Fitting an antibody Fv to an HD domain-containing protein from Thermaceae

The site on this Thermaceae HD domain-containing protein posed a mixed chemical problem. Arginines and glutamates lay among nonpolar helical side chains, while proline-containing loops offered backbone groups for hydrogen bonding. A binder had to cover the greasy parts without stranding the polar groups beside them.

Target sequence: MGRLRGRLRRLLRALLAQEAPDDAFALRFLEGEERELYLAMDPRDRAHGVRVARRLLKAYPEAPGYAVRAALLHDAGKAVRPYRTLERVLAGLFAPPLPPYPLRRGLLGAFQVRRHHPLYAAQRIRDPRVRALVLEHHAPKSLWGRRLHEADREE

Starting Fv: VH: QVQLVQSGAEVKKPGASVKVSCKASGYTFTYFDINWMRQAPGQGLEWMGWINTDTGGATYADKFQGRVTFTLDTSISTAYMELSRLRSDDTAVYYCARDYSSSTPGLGYWGQGTLVTVSS VL: DVVMTQSPLSLPVTLGQPASISCRSSQSLLNVPGDNLLHWYLQKPGQSPQLLIYLVSNRLSGVPDRFSGSGSGTDFTLKISRVEAEDVGVYYCMQELEPPYTFGQGTKLEIK

Co-folded model of the target and the binder:
């Protein structure tokens, strides 16, 4: 009884700790293929995108719509291969210099996603302004790239 | 159908202000920034800035900074441009526009234009 | 500011003949991923500008295939393979790489 209760409590804590994304907020800015790309992400990545977008708009209410969309979509490249928790841990410990293609399965795929997900997201995005911001968000070169990076870092 | 319908022509004296409206229909107003342009008679197009229709935050071209204000009334899907301390060289047709789509850049939808004449 | 320079500024053309309009920018319009942020507009007499071509070469829906755009970096061209009477107006290129967004001076196309 006590061991089962302890396991149930740990499961409930894990479920309750998982942030539910505010998809209604995100979908105010997204249409067509961008909506599909956003909804294909894990709930954690969607929630992260929403938090970054909200932080960007709080700091810079004048942010153009394409910068907000870039915030919402910047991690969309992780959706190319959802990975198990163990695969994510191992990808965090090793960073082999794998090329972005061909896409591999299993642990090699997890290494690829960790290294190259900005590229994978950028290839799915048709608006070149959004694509540029998503591609550069870890090493920004533009005004809105730096502001997006700042909002992303404060996670 | 996406439409942007602007307010009618205005005649103003130097030193006055003008407020041009741009009423949107056929789409969700807060999904797209509204850009403002002007065109003096016989001249080319000049970008004045944009307003984020979700937040009301605006960016102005440096030339107009301090004289132009963009505002919104989202309850009636309307954007406004107010230009103050008018001069004779502010005589122009003023346009509002939005992007063609959320995935395609380029100003695909334009209002019909509002002639503002500044004369003494 | 990015300066956009069009030539010619006046373009009289015989119906059915080709037309070509040049647009040059004072700096490259390539963004980081390598897309050129250059658009073409037509303003017919008495009308608002209308988008013809976005991102150098993509025709907007409903634009006839006799219109084509090309170029990269700083040099861009709009071509009309066979000019028709409805093509009369002023053509503008526009850069959207960085604010303030800027237009060329315009090219007035007219039938001679």
């Amino acid at each position: 009884m006590g061991r089962l209760r302890g396991r149930l409590r740990r499961l409930l804590r894990a479920l309750l700790a998982q942030e539910a994304p505010d998809d209604a907020f995100a979908l105010r800015f997204l249409e067509g293929e961008e909506r599909e790309l956003y909804l294909a992400m894990d709930p954690r990545d969607r929630a992260h995108g929403v938090r970054v977008a909200r932080r960007l708009l709080k700091a810079y209410p004048e942010a153009p719509g394409y910068a907000v969309r870039a915030a919402l979509l910047h991690d969309a490249g992780k959706a190319v291969r959802p990975y198990r928790t163990l695969e994510r841990v191992l990808a965090g410990l090793f960073a082999p210099p794998l090329p972005p293609y061909p896409l591999r399965r299993g642990l090699l795929g997890a290494f690829q996603v960790r290294r190259h997900h900005p590229l994978y997201a950028a290839q799915r995005i048709r608006d070149p302004r959004v694509r540029a911001l998503v591609l550069e968000h870890h090493a920004p070169k533009s005004l809105w790239g730096r502001r997006l990076h700042e909002a992303d870092r404060e996670e | 159908q996406v439409q942007l319908v602007q307010s009618g022509a205005e005649v103003k004296k130097p030193g006055a202000s003008v407020k041009v409206s741009c009423k949107a229909s056929g789409y969700t107003f807060t999904y797209f920034d509204i850009n403002w342009m002007r065109q003096a008679p016989g001249q080319g197009l000049e970008w004045m800035g944009w307003i984020n229709t979700d937040t009301g935050g605006a960016t102005y071209a440096d030339k107009f900074q301090g004289r132009v204000t963009f505002t919104l009334d989202t309850s009636i899907s309307t954007a406004y441009m107010e230009l103050s301390r008018l001069r004779s060289d502010d005589t122009a047709v003023y346009y509002c526009a939005r992007d063609y789509s959320s995935s395609t850049p380029g100003l695909g939808y334009w209002g019909q234009g509002t002639l503002v004449t500044v004369s003494s | 500011d990015v300066v956009m320079t069009q030539s010619p500024l006046s373009l009289p053309v015989t119906l059915g003949q080709p037309a070509s309009i040049s647009c040059r920018s004072s700096q490259s319009l390539l963004n980081v991923p390598g897309d050129n942020l250059l658009h073409w507009y037509l303003q017919k007499p008495g009308q608002s500008p209308q988008l013809l071509i976005y991102l150098v070469s993509n025709r907007l829906s409903g634009v006839p295939d006799r219109f084509s755009g090309s170029g990269s970096g700083t040099d861009f061209t709009l071509k009309i393979s066979r000019v028709e009477a409805e093509d009369v107006g002023v053509y503008y290129c526009m850069q959207e790489l960085e604010p303030p967004y800027t237009f060329g001076q315009g090219t007035k196309l007219e039938i001679k």

Every structure and outcome here is a computed prediction, and none has been checked at the bench. H: and L: mark the binder's heavy and light chains, numbered sequentially along each chain, and residues without a prefix belong to the target. Each mutant was made from and compared with the incumbent, the best design up to that point.

1. The H:G57T + L:D35E mutant was built from the starting design and was predicted to be a far weaker binder. H:G57, in CDR-H2, had only grazed P61 and E62, while L:D35, in CDR-L1, had rested against P128 and formed a salt bridge with R131. The mutant could not be placed reliably on the target. A branched threonine may have crowded the loop, or the longer glutamate may have fitted poorly, but the effects could not be separated. The starting design stayed.

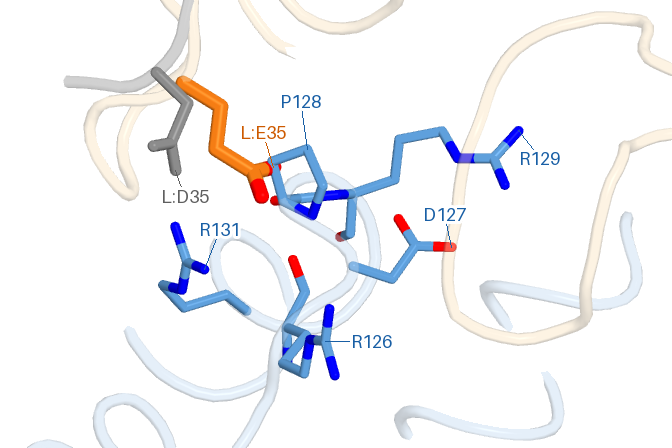
L:D35E is overlaid on the earlier design's pose near R126, D127, P128, R129 and R131, with the old side chain gray, the new one orange and target residues blue. Each close-up shows one of several predicted models, with close polar atoms joined by dashes; some don't hold up in repeat predictions, and the text doesn't count them.

2. When L:L55I was introduced, predicted binding was essentially unchanged. This CDR-L2 position lay against P128 with either side chain, and H:P105 picked up a contact with R129. The proline ring apparently accepted either branching pattern in its nonpolar neighbor. The mutation was not kept.

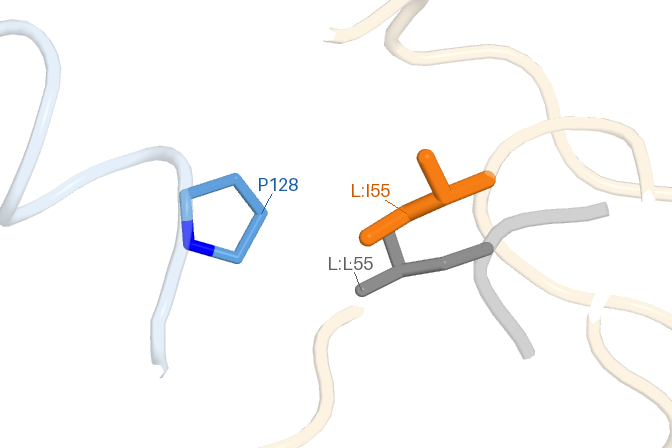
L:L55I is shown beside the target's P128.

3. With H:D54Y in the binder, modelled binding improved greatly. The CDR-H2 aspartate had formed a salt bridge with R28 and touched F29. Tyrosine gave up the charge pair and spread across F25, R28, F29 and L57. Covering this largely hydrophobic helical patch with a broad ring was probably worth more than the salt bridge, and an arginine can itself lie comfortably against an aromatic face. This mutant became the incumbent.

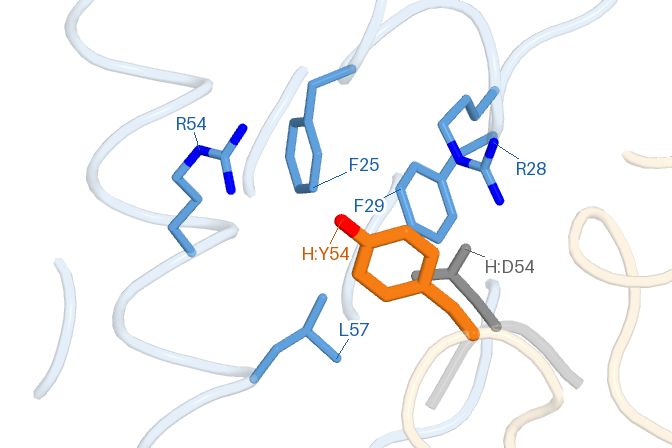
H:D54Y is shown with the target's F25, R28, F29, R54 and L57.

4. Built from that incumbent, L:P33A + L:E96D was the stronger binder in the predictions. In CDR-L1, alanine kept proline's contacts with R131 and A132 but no longer reached L135. In CDR-L3, the shorter acid lost its salt bridge with R129 and only brushed that residue. These thinner contacts did not explain the gain, and neither mutation could be credited alone. Both were carried forward.

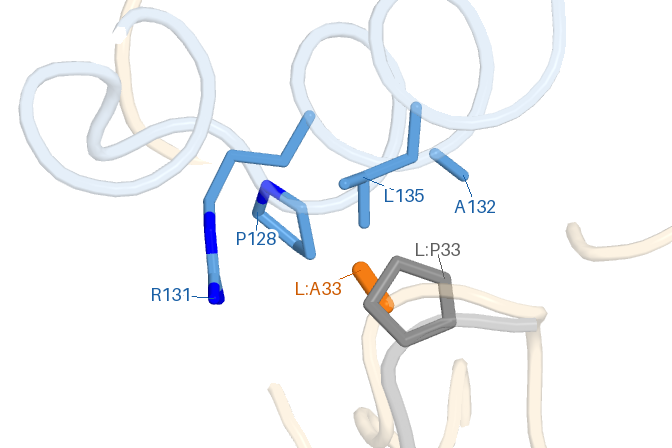
L:P33A is shown near the target's P128, R131, A132 and L135.

5. Introducing H:G57A weakened computed binding. Glycine had scarcely met P61 and E62, whereas the added methyl group sat against both. Closer contact brought no benefit, perhaps because the space was tight or because CDR-H2 needed a backbone shape that favors glycine. Either reading would also fit the threonine-containing first mutant. Glycine was retained.

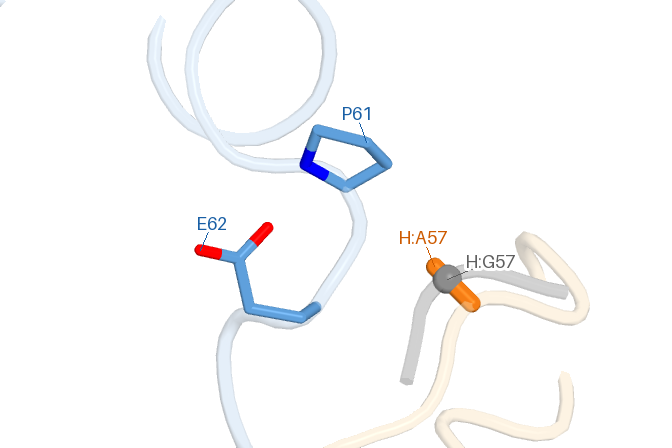
H:G57A is shown next to the target's P61 and E62.

6. With H:T59H + L:N31L, binding was expected to stay about the same. Histidine turned a glancing CDR-H2 contact with E62 into a fuller one. In CDR-L1, leucine replaced asparagine's hydrogen bond to the P128 backbone with nonpolar contact and still touched A132. Nearby, L:A33 lost A132 and L:L37 lost P128. Gains and losses may have cancelled, and the incumbent stood.

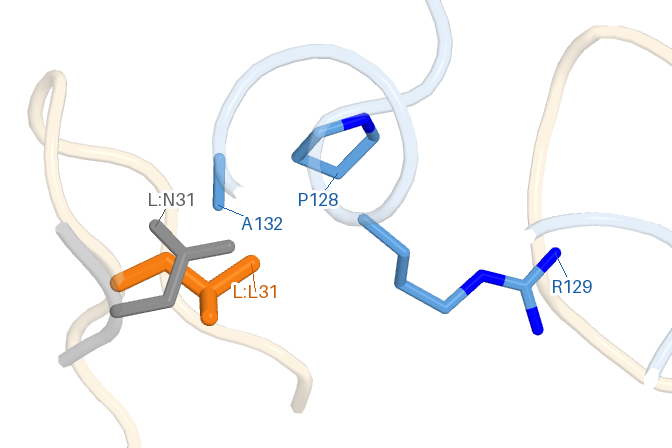
L:N31L is shown with the target's P128, R129 and A132.

7. The L:V32I mutant was predicted to be neither stronger nor weaker than the incumbent. Both side chains leaned on A132 from CDR-L1, so the extra carbon found no new partner. Elsewhere, H:S102 lost its packing against R69 without evident cost. Valine stayed.

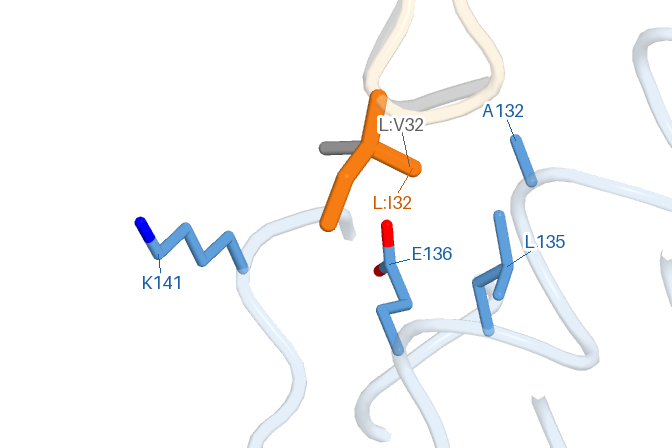
L:V32I is shown near the target's A132, L135, E136 and K141.

8. When H:S103T + L:D96N went into the incumbent, modelled binding hardly moved. Serine in CDR-H3 had skimmed R126 and D127, and threonine settled more firmly against R126. L:N96 remained as marginal to R129 as the aspartate had been, and H:S102 again lost its packing against R69. The result suggested that the charge on L:D96 mattered little, although the threonine could have masked a loss. Neither mutation was kept.

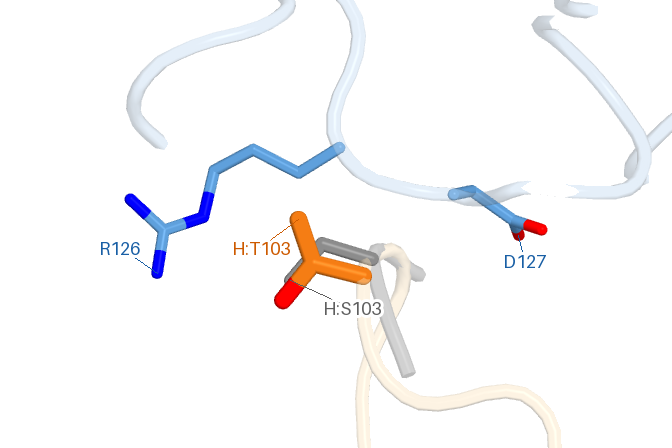
H:S103T is shown beside the target's R126 and D127.

9. With H:Y31K in place, binding was predicted to improve. The CDR-H1 tyrosine had lain against R28 and hydrogen-bonded to R35. Lysine kept the R28 contact, reached E31 and donated a hydrogen bond to the L30 backbone. Its positive charge came close to R35, but the backbone bond and the neighboring glutamate presumably outweighed that repulsion. This mutant became the incumbent.

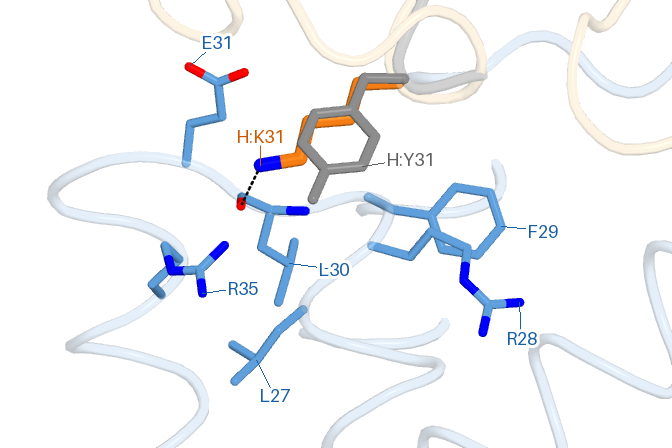
H:Y31K is shown with the target's L27, R28, F29, L30, E31 and R35.

10. The H:S102Y mutant came out level with the incumbent in computed binding. This CDR-H3 residue hydrogen-bonded to R69 through its own backbone, and that bond survived the swap. Tyrosine traded packing against R69 for contact with E31 and E34, while H:F32 lost touch with E31. The ring seemed to redistribute contact without adding value, so serine remained.

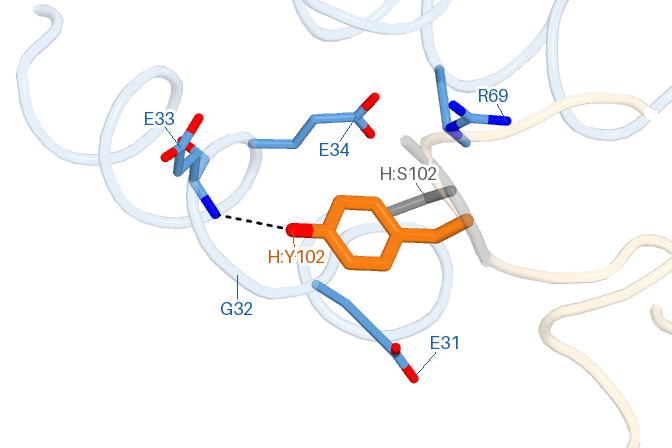
H:S102Y is shown near the target's E31, G32, E33, E34 and R69.

11. When H:D33F + H:Y54F was introduced, predicted binding fell sharply. H:F54 met the same hydrophobic patch as tyrosine. In CDR-H1, however, H:F33 lay against A63 and P64 without the aspartate's hydrogen bond to the G65 backbone. H:K31 also lost its bond to L30, H:F32 left E31 and H:S103 left R126, although H:N52 gained a bond to the P61 backbone. The contacts pointed toward H:D33F, but a cost from removing the tyrosine hydroxyl could not be excluded. The pair was dropped.

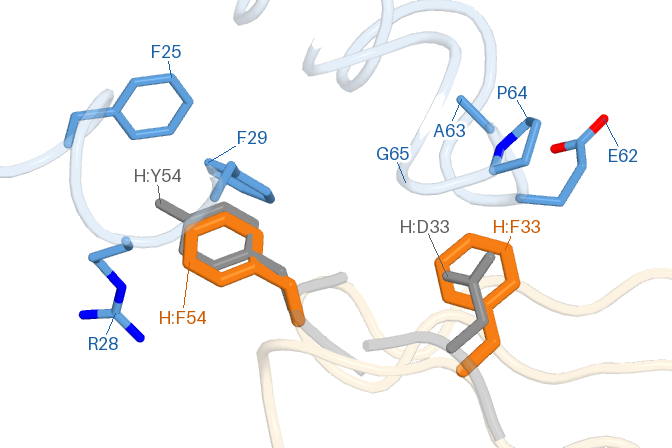
H:Y54F and H:D33F are shown with the target's F25, R28, F29, E62, A63, P64 and G65.

12. With H:Y54L, binding was expected to weaken. Leucine held on to F29 but lost F25, R28 and L57. Hydrophobicity alone therefore seemed insufficient: like the original aspartate, leucine lacked the reach and flat face to span the patch. Tyrosine stayed.

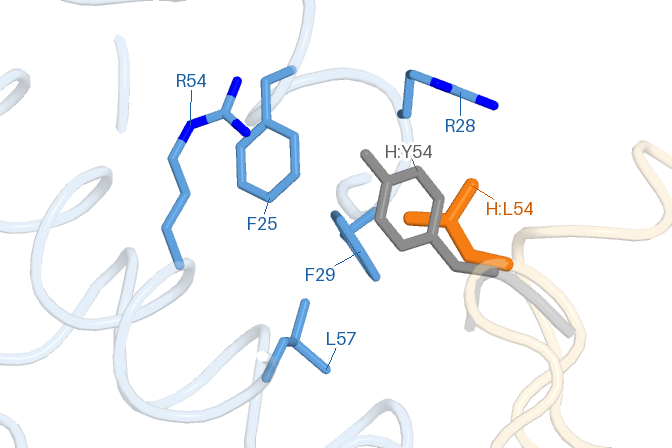
H:Y54L is shown with the target's F25, R28, F29, R54 and L57.

13. The H:D33Y mutant was modelled as a far weaker binder. Tyrosine still touched P64, but the bond to the G65 backbone disappeared, as did the one from H:K31 to L30. Both losses echoed the H:D33F pair, this time from a lone mutation. A small acceptor probably fitted against this loop in a way that an aromatic ring could not without disturbing CDR-H1. Aspartate was retained.

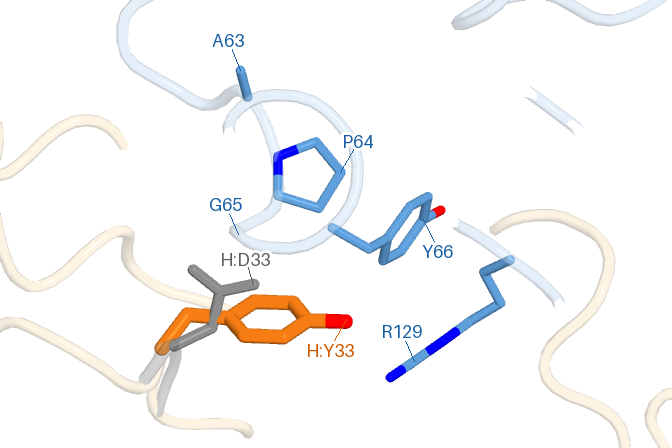
H:D33Y is shown near the target's A63, P64, G65, Y66 and R129.

14. Introducing L:D35F left predicted binding essentially as it was. The salt bridge with R131 was lost, but phenylalanine stayed against P128 and also lay along the arginine. Ring packing apparently made up for a charge pair that may have been worth little in competition with water. The incumbent was unchanged.

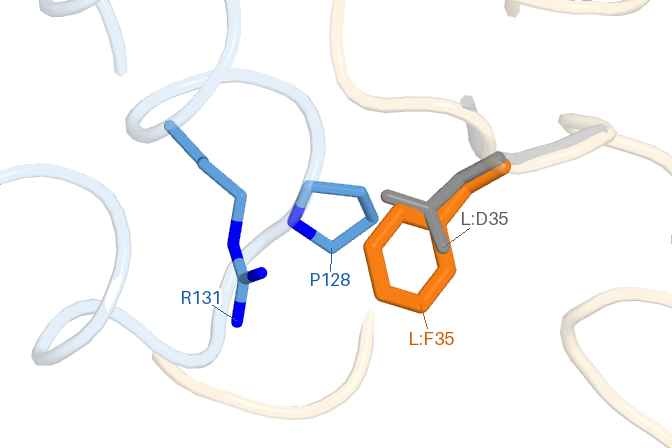
L:D35F is shown beside the target's P128 and R131.

15. With H:S103D + L:A33R, computed binding weakened. H:D103 kept serine's contact with R126 and added a salt bridge to it, but also sat near the negative E34. L:R33 exchanged alanine's packing against R131 and A132 for L135 and brought a positive charge close to R131. Either repulsion could have contributed, and neither mutation was carried forward.

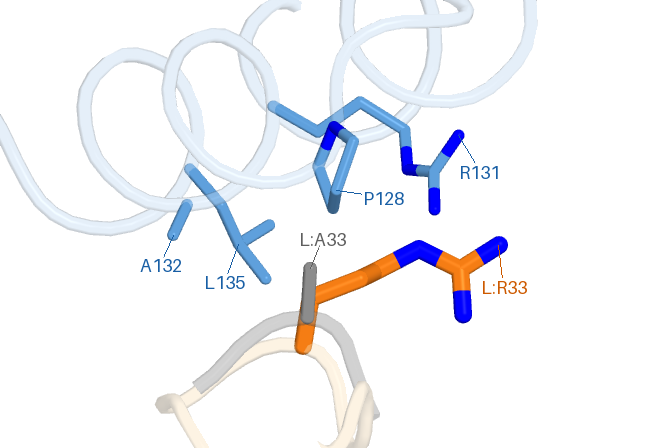
L:A33R is shown with the target's P128, R131, A132 and L135.

16. The H:W50Y + L:D96M mutant was neither stronger nor weaker in the predictions. In CDR-H2, tyrosine reproduced tryptophan's hydrogen bond to the E62 backbone and its contact with P64, as suits another ring bearing a donor. Methionine made no consistent contact where aspartate had grazed R129, again suggesting that L:D96 contributed little directly. The incumbent stayed.

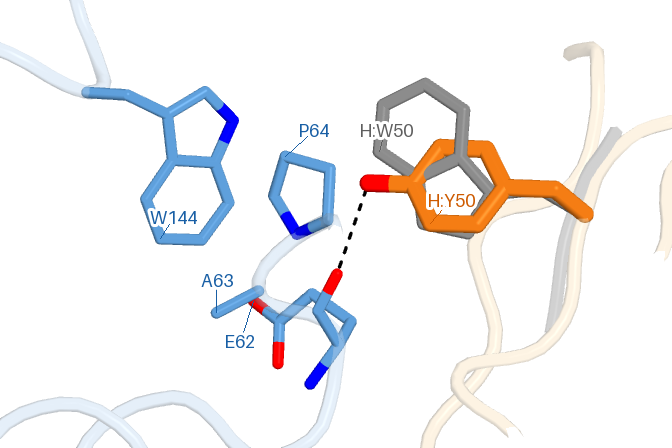
H:W50Y is shown near the target's E62, A63, P64 and W144.

The best design overall was mutant 9, carrying H:Y31K + H:D54Y + L:P33A + L:E96D. It was predicted to bind far better than the start, and its interface was modelled with confidence.

Final Fv: VH: QVQLVQSGAEVKKPGASVKVSCKASGYTFTKFDINWMRQAPGQGLEWMGWINTYTGGATYADKFQGRVTFTLDTSISTAYMELSRLRSDDTAVYYCARDYSSSTPGLGYWGQGTLVTVSS VL: DVVMTQSPLSLPVTLGQPASISCRSSQSLLNVAGDNLLHWYLQKPGQSPQLLIYLVSNRLSGVPDRFSGSGSGTDFTLKISRVEAEDVGVYYCMQDLEPPYTFGQGTKLEIK

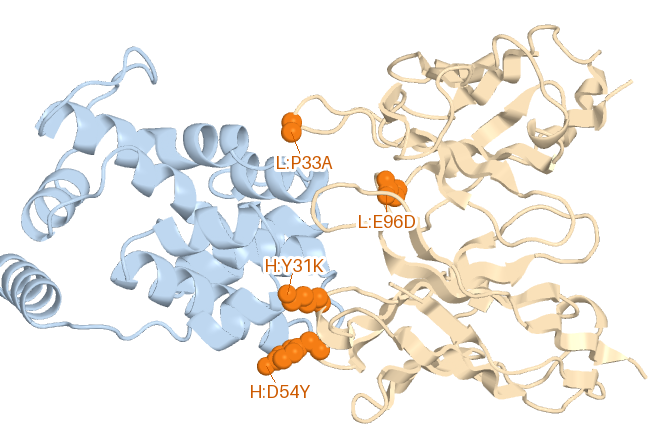
The whole final complex is shown with the target pale blue, the binder pale orange and side chains that differ from the start as orange spheres.

For this target, the predictions favored an interface carried largely by the heavy chain. They preferred a broad aromatic at H:54, with tyrosine spanning F25, R28, F29 and L57, and lysine at H:31 beside E31 and the L30 backbone. Along the stretch from P61 to G65, they favored a small acceptor, aspartate, at H:33 and glycine at H:57, and accepted either tested donor-bearing aromatic at H:50. The backbone bonds made by H:N52 and H:T55, and the salt bridge from H:D99 to R129, were present at start and finish but were never probed.

The light chain, around P128 to A132, looked more permissive. L:A33 and L:D96 were favored as a pair, while conservative nonpolar swaps at L:32 and L:55, and even phenylalanine at L:35, made little difference. The predictions argued against aromatic bulk at H:33, added side chains at H:57 and shorter residues at H:54. They also counselled care with new charges at H:103 and L:33, where each of those tried met a like charge on the target.